Q: What is the target?

A: It is the Trp operon repressor from Gammaproteobacteria, possibly just one domain of it. The site is mostly helical, spanning L43 to Q55, with a short loop at G52 to P54, and S73 to E80, with D8 nearby.

Q: The target sequence is: MNTSSHFDQLITHLFSCQSEETLSVALQELLTPSEVTEISKRLQIFRLLEDGVPQREIAKQLGVGIATVTRGSRALKAKEGNE

The starting antibody Fv, numbered sequentially along each chain, is: VH: QVQLVQSGAEVKKPGSSVKVSCKASGGDFSKLVLGWVRQAPGQGLEWVGSVIVITGETNYARKFQGRVTITADKSSNIAYMELTSLRFEDTAVYYCARASSSADRKSSGRLSYYMDVWGQGTTVTVSS VL: QSALTQPPSASGSPGQSVTISCTGTYNKNGIPLPISWYQQHAGKVPKLMIFEDSKRPSGVPDRFSGSKSGNTASLTVSGLQAEDEADYYCSSGGFYTGRFVFGGGTKLTVL

The two are predicted to dock like this:
């Protein structure tokens, strides 16, 4: 990491939050309601994908389209890029 | 550096319960993720369950679901694993271990946990 | 849930190289599992030798190396020494689940 980025600055700012409540409010100010929902569901998709739950069942459990689950699967697989 | 010290050996009868403790020192206990791994005589390593200390969230291997309870006491820096309805097959050395993850913003590898600090083990013998 | 498979034994002579395989490094959803390797001498606690497929903790000799290709991870021990005689386990820990799996172990004998 050669240069500080806006993302690095965001992470540093969020890390400065002293409580779960402050962090929650900060994220809700920074994100739209749709973005909060999408990120929250992405975490659950990752957990279920890691646990081997069939992707159709993930979509059903979380009330999301299969495309949303497939995007999550692709994201987790992309993190393996230096293998 | 984090050190994990476990309670002493236990001899138990079938049908009873055992509670093994794991005291952490040398770090921030609330930031730990602790795993419990057992090893029956002459057998391999078997994951029992884990706890994320800060949230209290636990995960248990399917084999132990309903018989194991893992807890963490932030005030004493001690985690516990309780196994109930003991059977002869539960005879094993039970280890606690710190689960760590590495993060490098330049690396594209997936996040994972690995166990880099191990307690000395607690021998639990189930006999009649 | 994933199953990691290792050969039950491996052997080599001093100074040679031995490779221990670990298969099943993708779960049912095709999600790759980062692999760790543990060494356990008889009567001792396990010791982390490799994490994230190929990284060595401080203090582990560079003659221990890890790699992963496709569905198989490998631990290679080069310049084999008598003290390398031990059991070796591959493992993976899910970051988002906190769930772990261990391979069945490989007994490495130094001839």
């Amino acid at each position: 990491m050669n240069t500080s980025s806006h993302f690095d600055q965001l992470i540093t700012h969020l890390f400065s939050c002293q409580s779960e409540e402050t962090l929650s409010v900060a994220l809700q100010e920074l994100l739209t309601p749709s973005e909060v929902t999408e990120i929250s569901k992405r975490l659950q998709i990752f957990r279920l994908l890691e646990d081997g739950v069939p992707q159709r069942e993930i979509a059903k459990q979380l009330g999301v389209g299969i495309a949303t689950v497939t995007r999550g699967s692709r994201a987790l697989k992309a993190k393996e890029g230096n293998e | 550096q984090v050190q994990l010290v476990q309670s002493g050996a236990e001899v138990k009868k079938p049908g009873s319960s055992v509670k093994v403790s794991c005291k952490a020192s040398g770090g921030d206990f609330s930031k730990l993720v602790l795993g419990w791994v057992r090893q029956a005589p002459g057998q391999g390593l078997e994951w029992v369950g884990s706890v994320i200390v800060i949230t209290g969230e636990t995960n248990y291997a399917r084999k132990f679901q309903g018989r194991v309870t893992i807890t963490a006491d932030k005030s004493s820096n001690i985690a516990y694993m309780e196994l109930t309805s003991l059977r002869f097959e539960d005879t094993a050395v039970y280890y606690c271990a710190r689960a760590s993850s590495s993060a490098d913003r330049k690396s594209s590898g997936r996040l994972s946990y690995y166990m880099d600090v191990w307690g000395q083990g607690t021998t639990v013998t189930v006999s009649s | 849930q994933s199953a990691l498979t290792q050969p039950p034994s491996a052997s080599g002579s001093p100074g040679q190289s031995v490779t221990i395989s670990c298969t099943g490094t993708y779960n049912k959803n095709g999600i790759p599992l980062p692999i760790s390797w543990y060494q356990q001498h008889a009567g001792k606690v396990p010791k982390l030798m490799i994490f994230e497929d190929s990284k060595r903790p401080s203090g582990v000799p560079d003659r221990f190396s890890g790699s992963k290709s496709g569905n198989t991870a490998s631990l290679t021990v080069s310049g084999l020494q008598a003290e390398d005689e031990a059991d070796y386990y591959c493992s993976s820990g899910g970051f988002y689940t906190g769930r772990f799996v261990f391979g069945g172990g490989t007994k490495l004998t130094v001839l």

How are the designs judged?

A: Every structure and outcome here is a computer prediction, and nothing is measured. Residues marked heavy-chain or light-chain belong to the antibody, and unmarked ones to the target.

Q: Is heavy-chain T58A with light-chain P34V favourable or unfavourable for binding?

A: Favourable, in the prediction, so this design becomes the current lead. Neither position contacts the target steadily, before or after. Elsewhere, heavy-chain R105 settles against D8, while light-chain P32 leaves K77. Any benefit is probably indirect, and neither mutation can be credited alone.

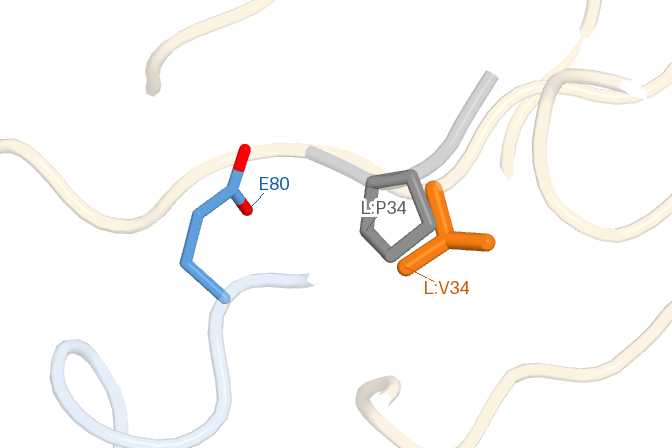
Light-chain P34V is shown with target E80, with the old side chain gray, the new one orange and the target blue. The close-ups each come from a single predicted structure, whose polar contacts are dashed; only those that persist from model to model count as bonds in the text.

Q: Do light-chain S54N and Y96Q give a gain in affinity?

A: No, predicted affinity falls. Light-chain position 54 makes no steady contact. Light-chain Y96, in CDR-L3, lies against L43, F46, R47, E50 and L76. Glutamine keeps the backbone hydrogen bonds to R47 and E50 but loses L43 and L76, suggesting that a broad ring covers this greasy patch better.

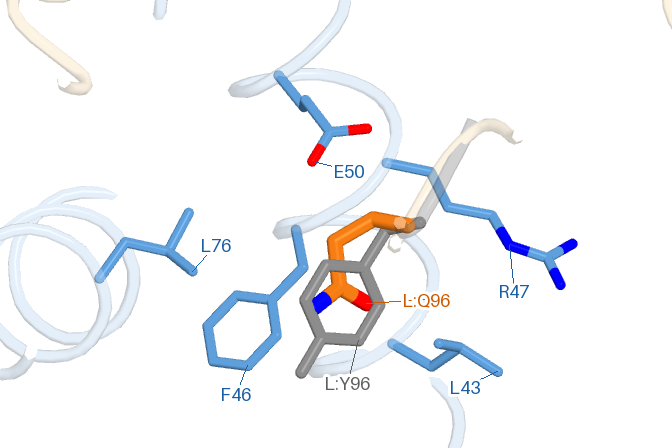
Light-chain Y96Q is shown with target L43, F46, R47, E50 and L76.

Q: What happens to binding with heavy-chain R105W and light-chain Y96D?

A: It is predicted to get far weaker. The variant has no reliable placement, so its contacts are unknown. Tryptophan cannot reproduce the salt bridge from heavy-chain R105 to D8, and aspartate would replace the tyrosine ring with a negative charge near E50. Either could be costly.

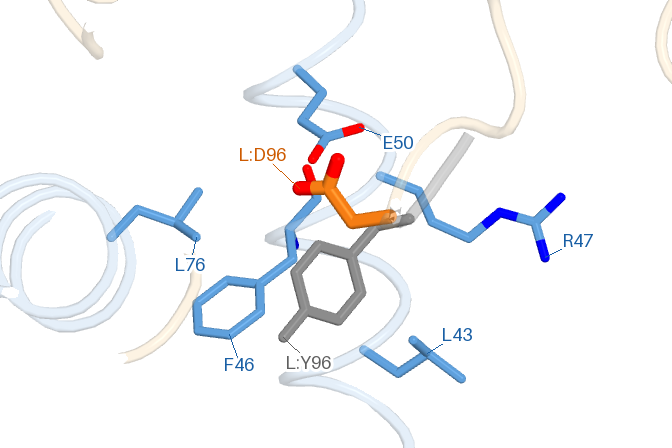
Light-chain Y96D, laid onto the earlier design's pose, is shown with target L43, F46, R47, E50 and L76.

Q: Should I prioritize heavy-chain K31R with light-chain T97N?

A: Yes, predicted binding rises, and this becomes the current lead. Heavy-chain position 31 stays off the interface. Light-chain T97 already touches R47 and hydrogen bonds to E50. Asparagine keeps the bond from its own backbone, while its amide reaches the E50 backbone and D51. That polar fit plausibly explains the gain, though the mutations come together.

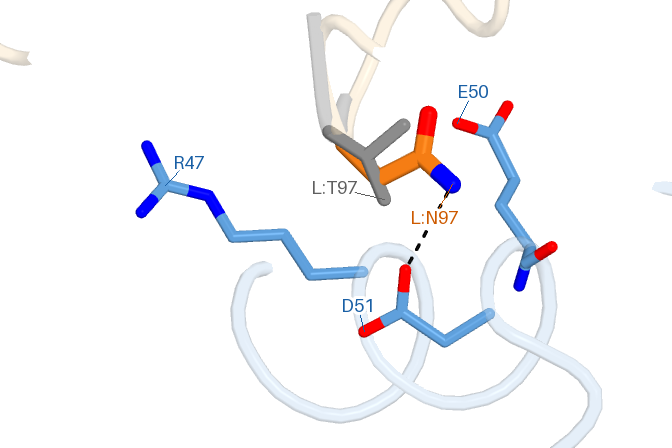
Light-chain T97N is shown with target R47, E50 and D51.

Q: Which binds more tightly, the current lead or a design adding light-chain N29V and N97H?

A: The current lead is expected to. Light-chain N29, in CDR-L1, hydrogen bonds to the backbone of L49 and V53; valine has no polar group for this and touches only G52. Light-chain H97 stays bonded to E50 but merely rests against D51. The lost hydrogen bonds are a likely cause.

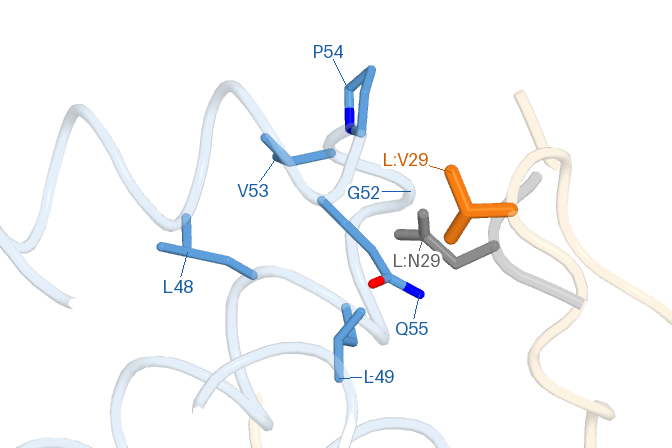
Light-chain N29V is shown with target L49, G52, V53 and their neighbours.

Q: Would light-chain N27D with Y96L bind less well than the current lead?

A: Yes, far less well by prediction, and the complex is too uncertain to read. Light-chain N27 hydrogen bonds to the backbone of L49 and E50, and aspartate lacks its donor group. Leucine is hydrophobic but has less reach than tyrosine. Both are possible explanations.

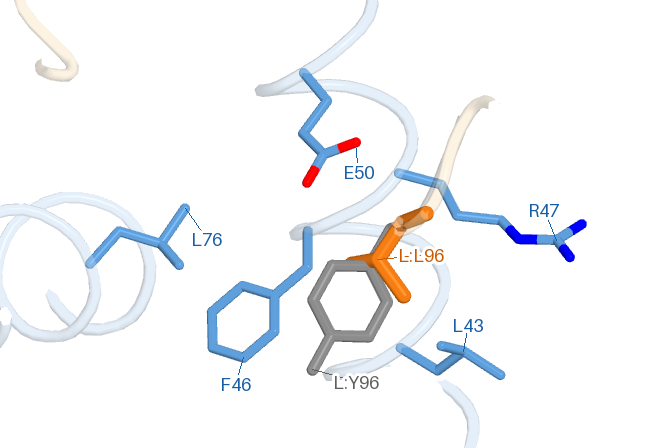
Light-chain Y96L is shown with target L43, F46, R47, E50 and L76.

Q: Is light-chain G94T with Y96F favourable or unfavourable?

A: Strongly unfavourable, as modelled. Phenylalanine keeps the tyrosine's contacts. Light-chain G94 only grazes E50, whereas threonine presses against it, and light-chain F95 and N97 each lose a hydrogen bond to E50. This suggests that a side chain at position 94 disturbs the loop, although the missing tyrosine hydroxyl may also matter.

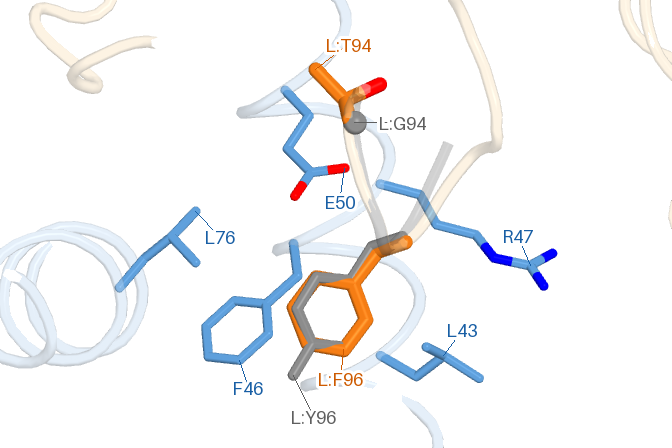
Light-chain Y96F and G94T are shown with target L43, F46, R47, E50 and L76.

Q: Do light-chain G94S and N97T raise affinity?

A: No, computed affinity drops sharply. Serine gains a hydrogen bond to E50, but the backbone bonds from light-chain F95 and Y96 to E50 disappear, and Y96 of that chain leaves L76. Light-chain T97 touches only R47, losing E50 and D51. The new bond seems poor compensation for the loop's wider grip.

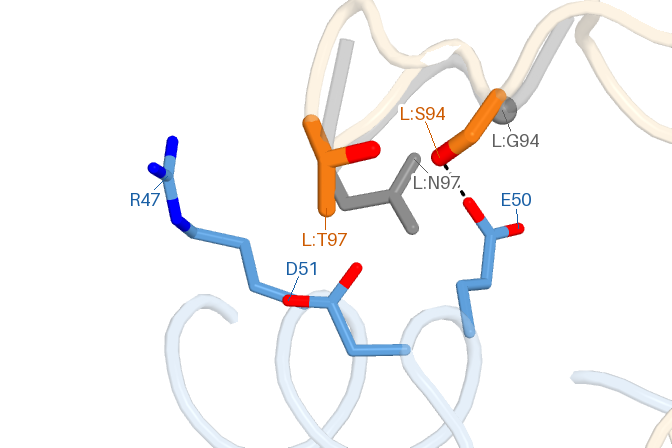
Light-chain N97T and G94S are shown with target R47, E50 and D51.

Q: What happens if we go with light-chain Y96H and R99A?

A: Modelled binding gets much weaker. Histidine adds a hydrogen bond to E50, but its smaller, more polar ring misses L43 and L76. Light-chain R99 only brushes D51 in the current lead, and alanine makes no steady contact. Lost hydrophobic cover and lost positive charge may both contribute.

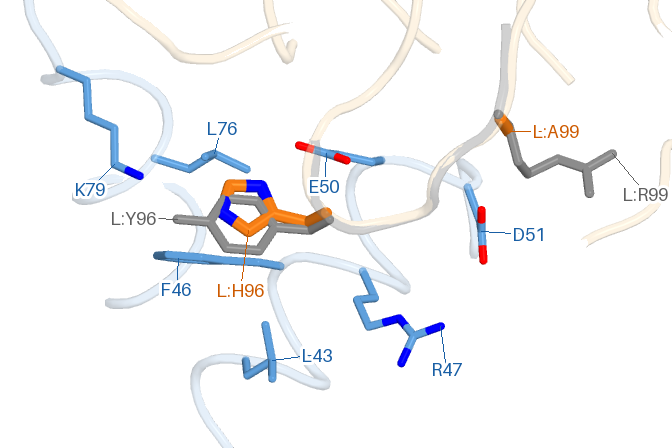
Light-chain Y96H and R99A are shown with target residues including L43, E50, D51 and L76.

Q: Should I prioritize light-chain N27R with F95Y?

A: There is no particular reason to; predicted binding is about the same, and the current lead stays. Arginine keeps the hydrogen bond to the E50 backbone, loses the one to L49, and lies along E50 and G52. Light-chain N29 also rests less against L49. Light-chain Y95 retains its backbone bond to E50, so gains and losses may balance.

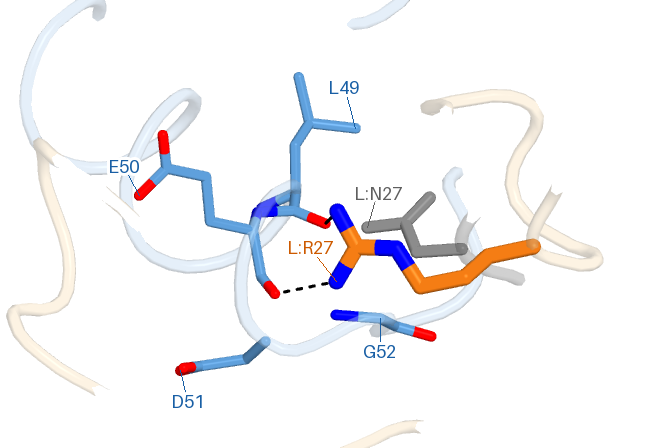
Light-chain N27R is shown with target L49, E50, D51 and G52.

Q: Which binds more tightly, a design with light-chain G94N and F95R or the current lead?

A: The current lead, by a wide predicted margin. Light-chain N94 meets E50 and hydrogen bonds to D51, but light-chain R95 makes no steady contact. The backbone bonds to E50 from light-chain positions 95, 96 and 97 all vanish. Again, replacing the glycine accompanies a loosened loop, though the arginine may share responsibility.

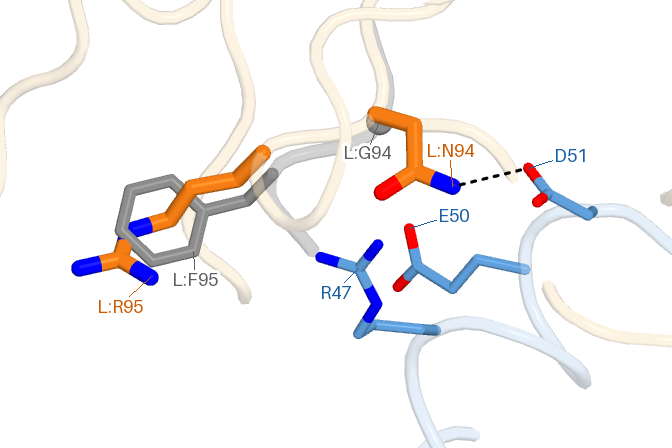
Light-chain G94N and F95R are shown with target R47, E50 and D51.

Q: Would light-chain G94D with N97T bind less well?

A: Yes, much less well in the prediction, with no dependable arrangement to inspect. Aspartate would bring bulk and like charge beside E50, where glycine takes almost no room. Threonine also removes the amide that reaches D51.

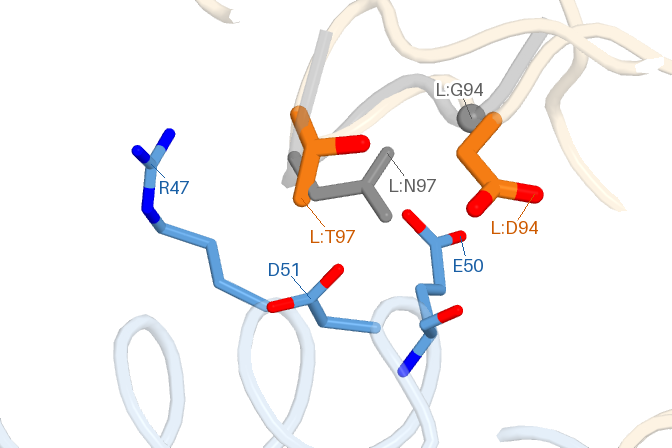
Light-chain N97T and G94D are shown with target R47, E50 and D51.

Q: Is light-chain Y96T with N97I favourable or unfavourable?

A: It is predicted to be very unfavourable. Threonine retains only contact with R47 and a backbone bond to E50, and isoleucine makes no steady contact. Light-chain F95 moves onto L43, F46 and R47, but apparently cannot make up for both the tyrosine and the asparagine.

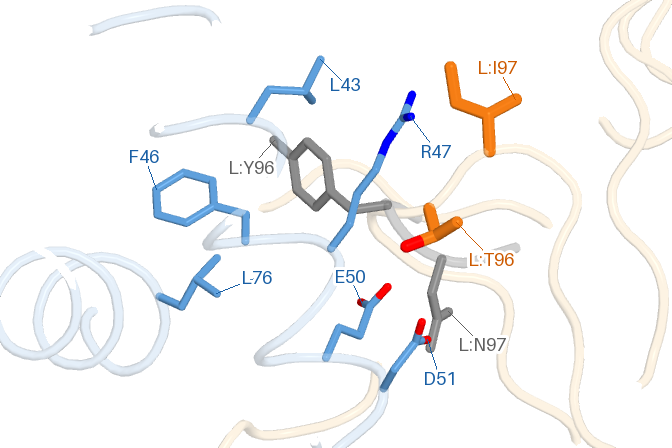
Light-chain Y96T and N97I are shown with target L43, F46, R47, E50, D51 and L76.

Q: Do heavy-chain R110F and light-chain Y96H improve affinity?

A: No, they lower computed affinity. Heavy-chain R110, in CDR-H3, forms a salt bridge with E50 and touches L76; phenylalanine gives up the bridge and lies against L76, K77 and K79. Histidine again bonds to E50 while missing L43 and L76, and light-chain F95 loses its bond to E50. The loss is milder than with light-chain Y96H and R99A, so the partner mutation seems to matter.

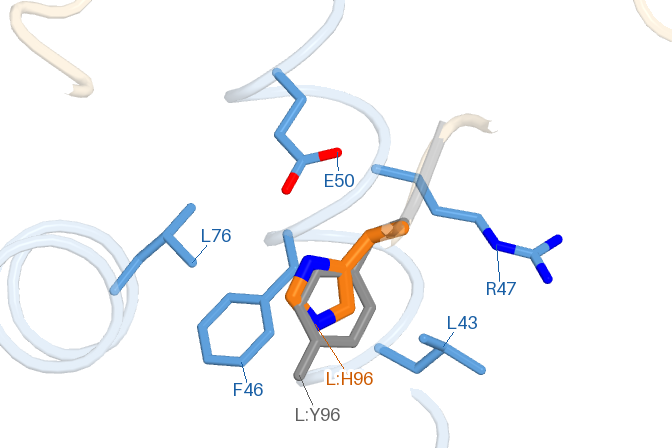
Light-chain Y96H is shown with target L43, F46, R47, E50 and L76.

Q: What happens with heavy-chain T55N and S107D?

A: Predicted binding improves, making this the current lead. Position 55 is in CDR-H2 and 107 in CDR-H3, and neither touches the target steadily before or after. The contacts do not explain the gain.

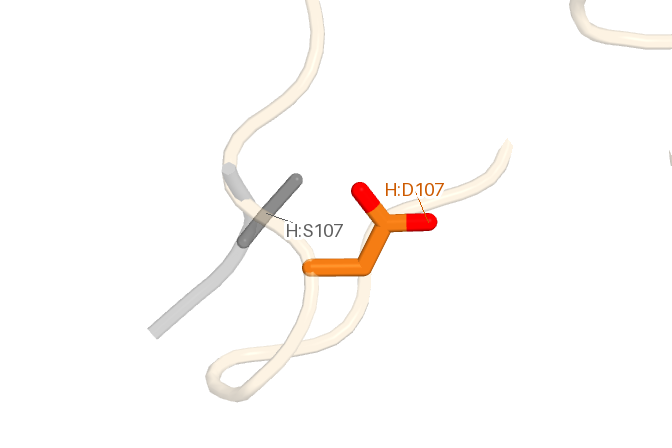
Heavy-chain S107D is shown, with no target residue close enough to draw.

Q: Should I prioritize light-chain K55N with N97T?

A: No, expected binding falls. Light-chain position 55 is off the interface. Threonine touches R47 and still bonds to E50, but loses the asparagine's bonds to the E50 backbone and D51, even as light-chain R99 gains a salt bridge with D51. This supports asparagine at 97, and hints that replacing light-chain G94 deepened the earlier losses with N97T.

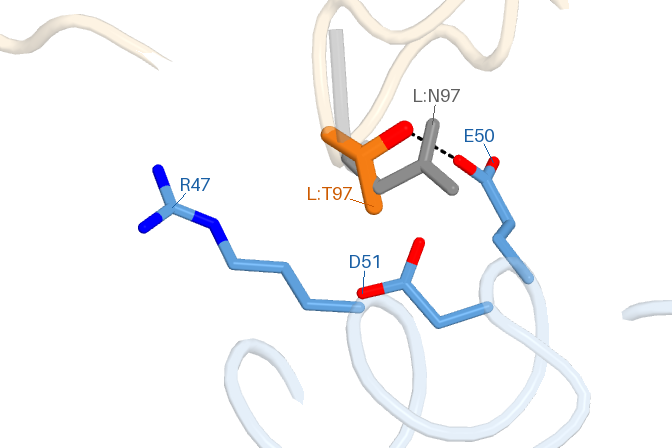
Light-chain N97T is shown with target R47, E50 and D51.

Q: Which binds more tightly, the current lead or a design with heavy-chain S108G and light-chain D53L?

A: Neither; they look equivalent in the prediction, so the current lead stays. Heavy-chain S108 skims K79, and glycine skims K79 and E80. Leucine removes the like charge near E80, and light-chain Y26 gains a hydrogen bond there, but no net benefit appears.

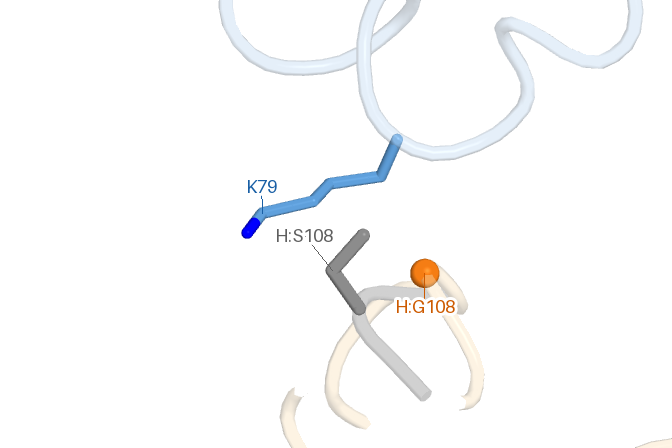
Heavy-chain S108G is shown with target K79.

Q: Which design is best overall?

A: The one carrying heavy-chain K31R, T55N, T58A and S107D with light-chain P34V and T97N. It is predicted to bind far better than the start, with a confidently modelled interface. Its sequence is: VH: QVQLVQSGAEVKKPGSSVKVSCKASGGDFSRLVLGWVRQAPGQGLEWVGSVIVINGEANYARKFQGRVTITADKSSNIAYMELTSLRFEDTAVYYCARASSSADRKDSGRLSYYMDVWGQGTTVTVSS VL: QSALTQPPSASGSPGQSVTISCTGTYNKNGIPLVISWYQQHAGKVPKLMIFEDSKRPSGVPDRFSGSKSGNTASLTVSGLQAEDEADYYCSSGGFYNGRFVFGGGTKLTVL

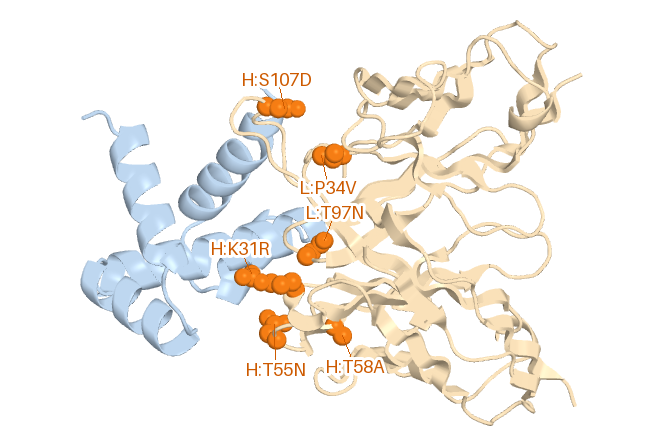
The final complex is shown with the target pale blue, the binder pale orange and side chains that differ from the start as orange spheres.

Q: What does this target want from a binder?

A: The predictions favour a close fit of CDR-L3 around E50. In the light chain, that means glycine at 94, an aromatic residue at 95 with its backbone bonded to E50, tyrosine at 96 covering L43, F46 and L76, and asparagine at 97 reaching E50 and D51.

They also favour hydrogen-bond donors at light-chain 27 and 29 facing the target's backbone: asparagine at both, with arginine apparently tolerated at 27. Salt bridges from heavy-chain R110 to E50, heavy-chain E57 to R47 and light-chain K68 to E80 surround this core, along with light-chain I31 against L49, L76 and K77, though of these only heavy-chain R110 is varied.

The predictions argue against any side chain at light-chain 94, smaller residues at 96, acidic groups beside E50, and hydrophobic replacements for the bonding asparagines. Because every mutation comes in a pair, these preferences remain inferences, firmest where different pairs agree.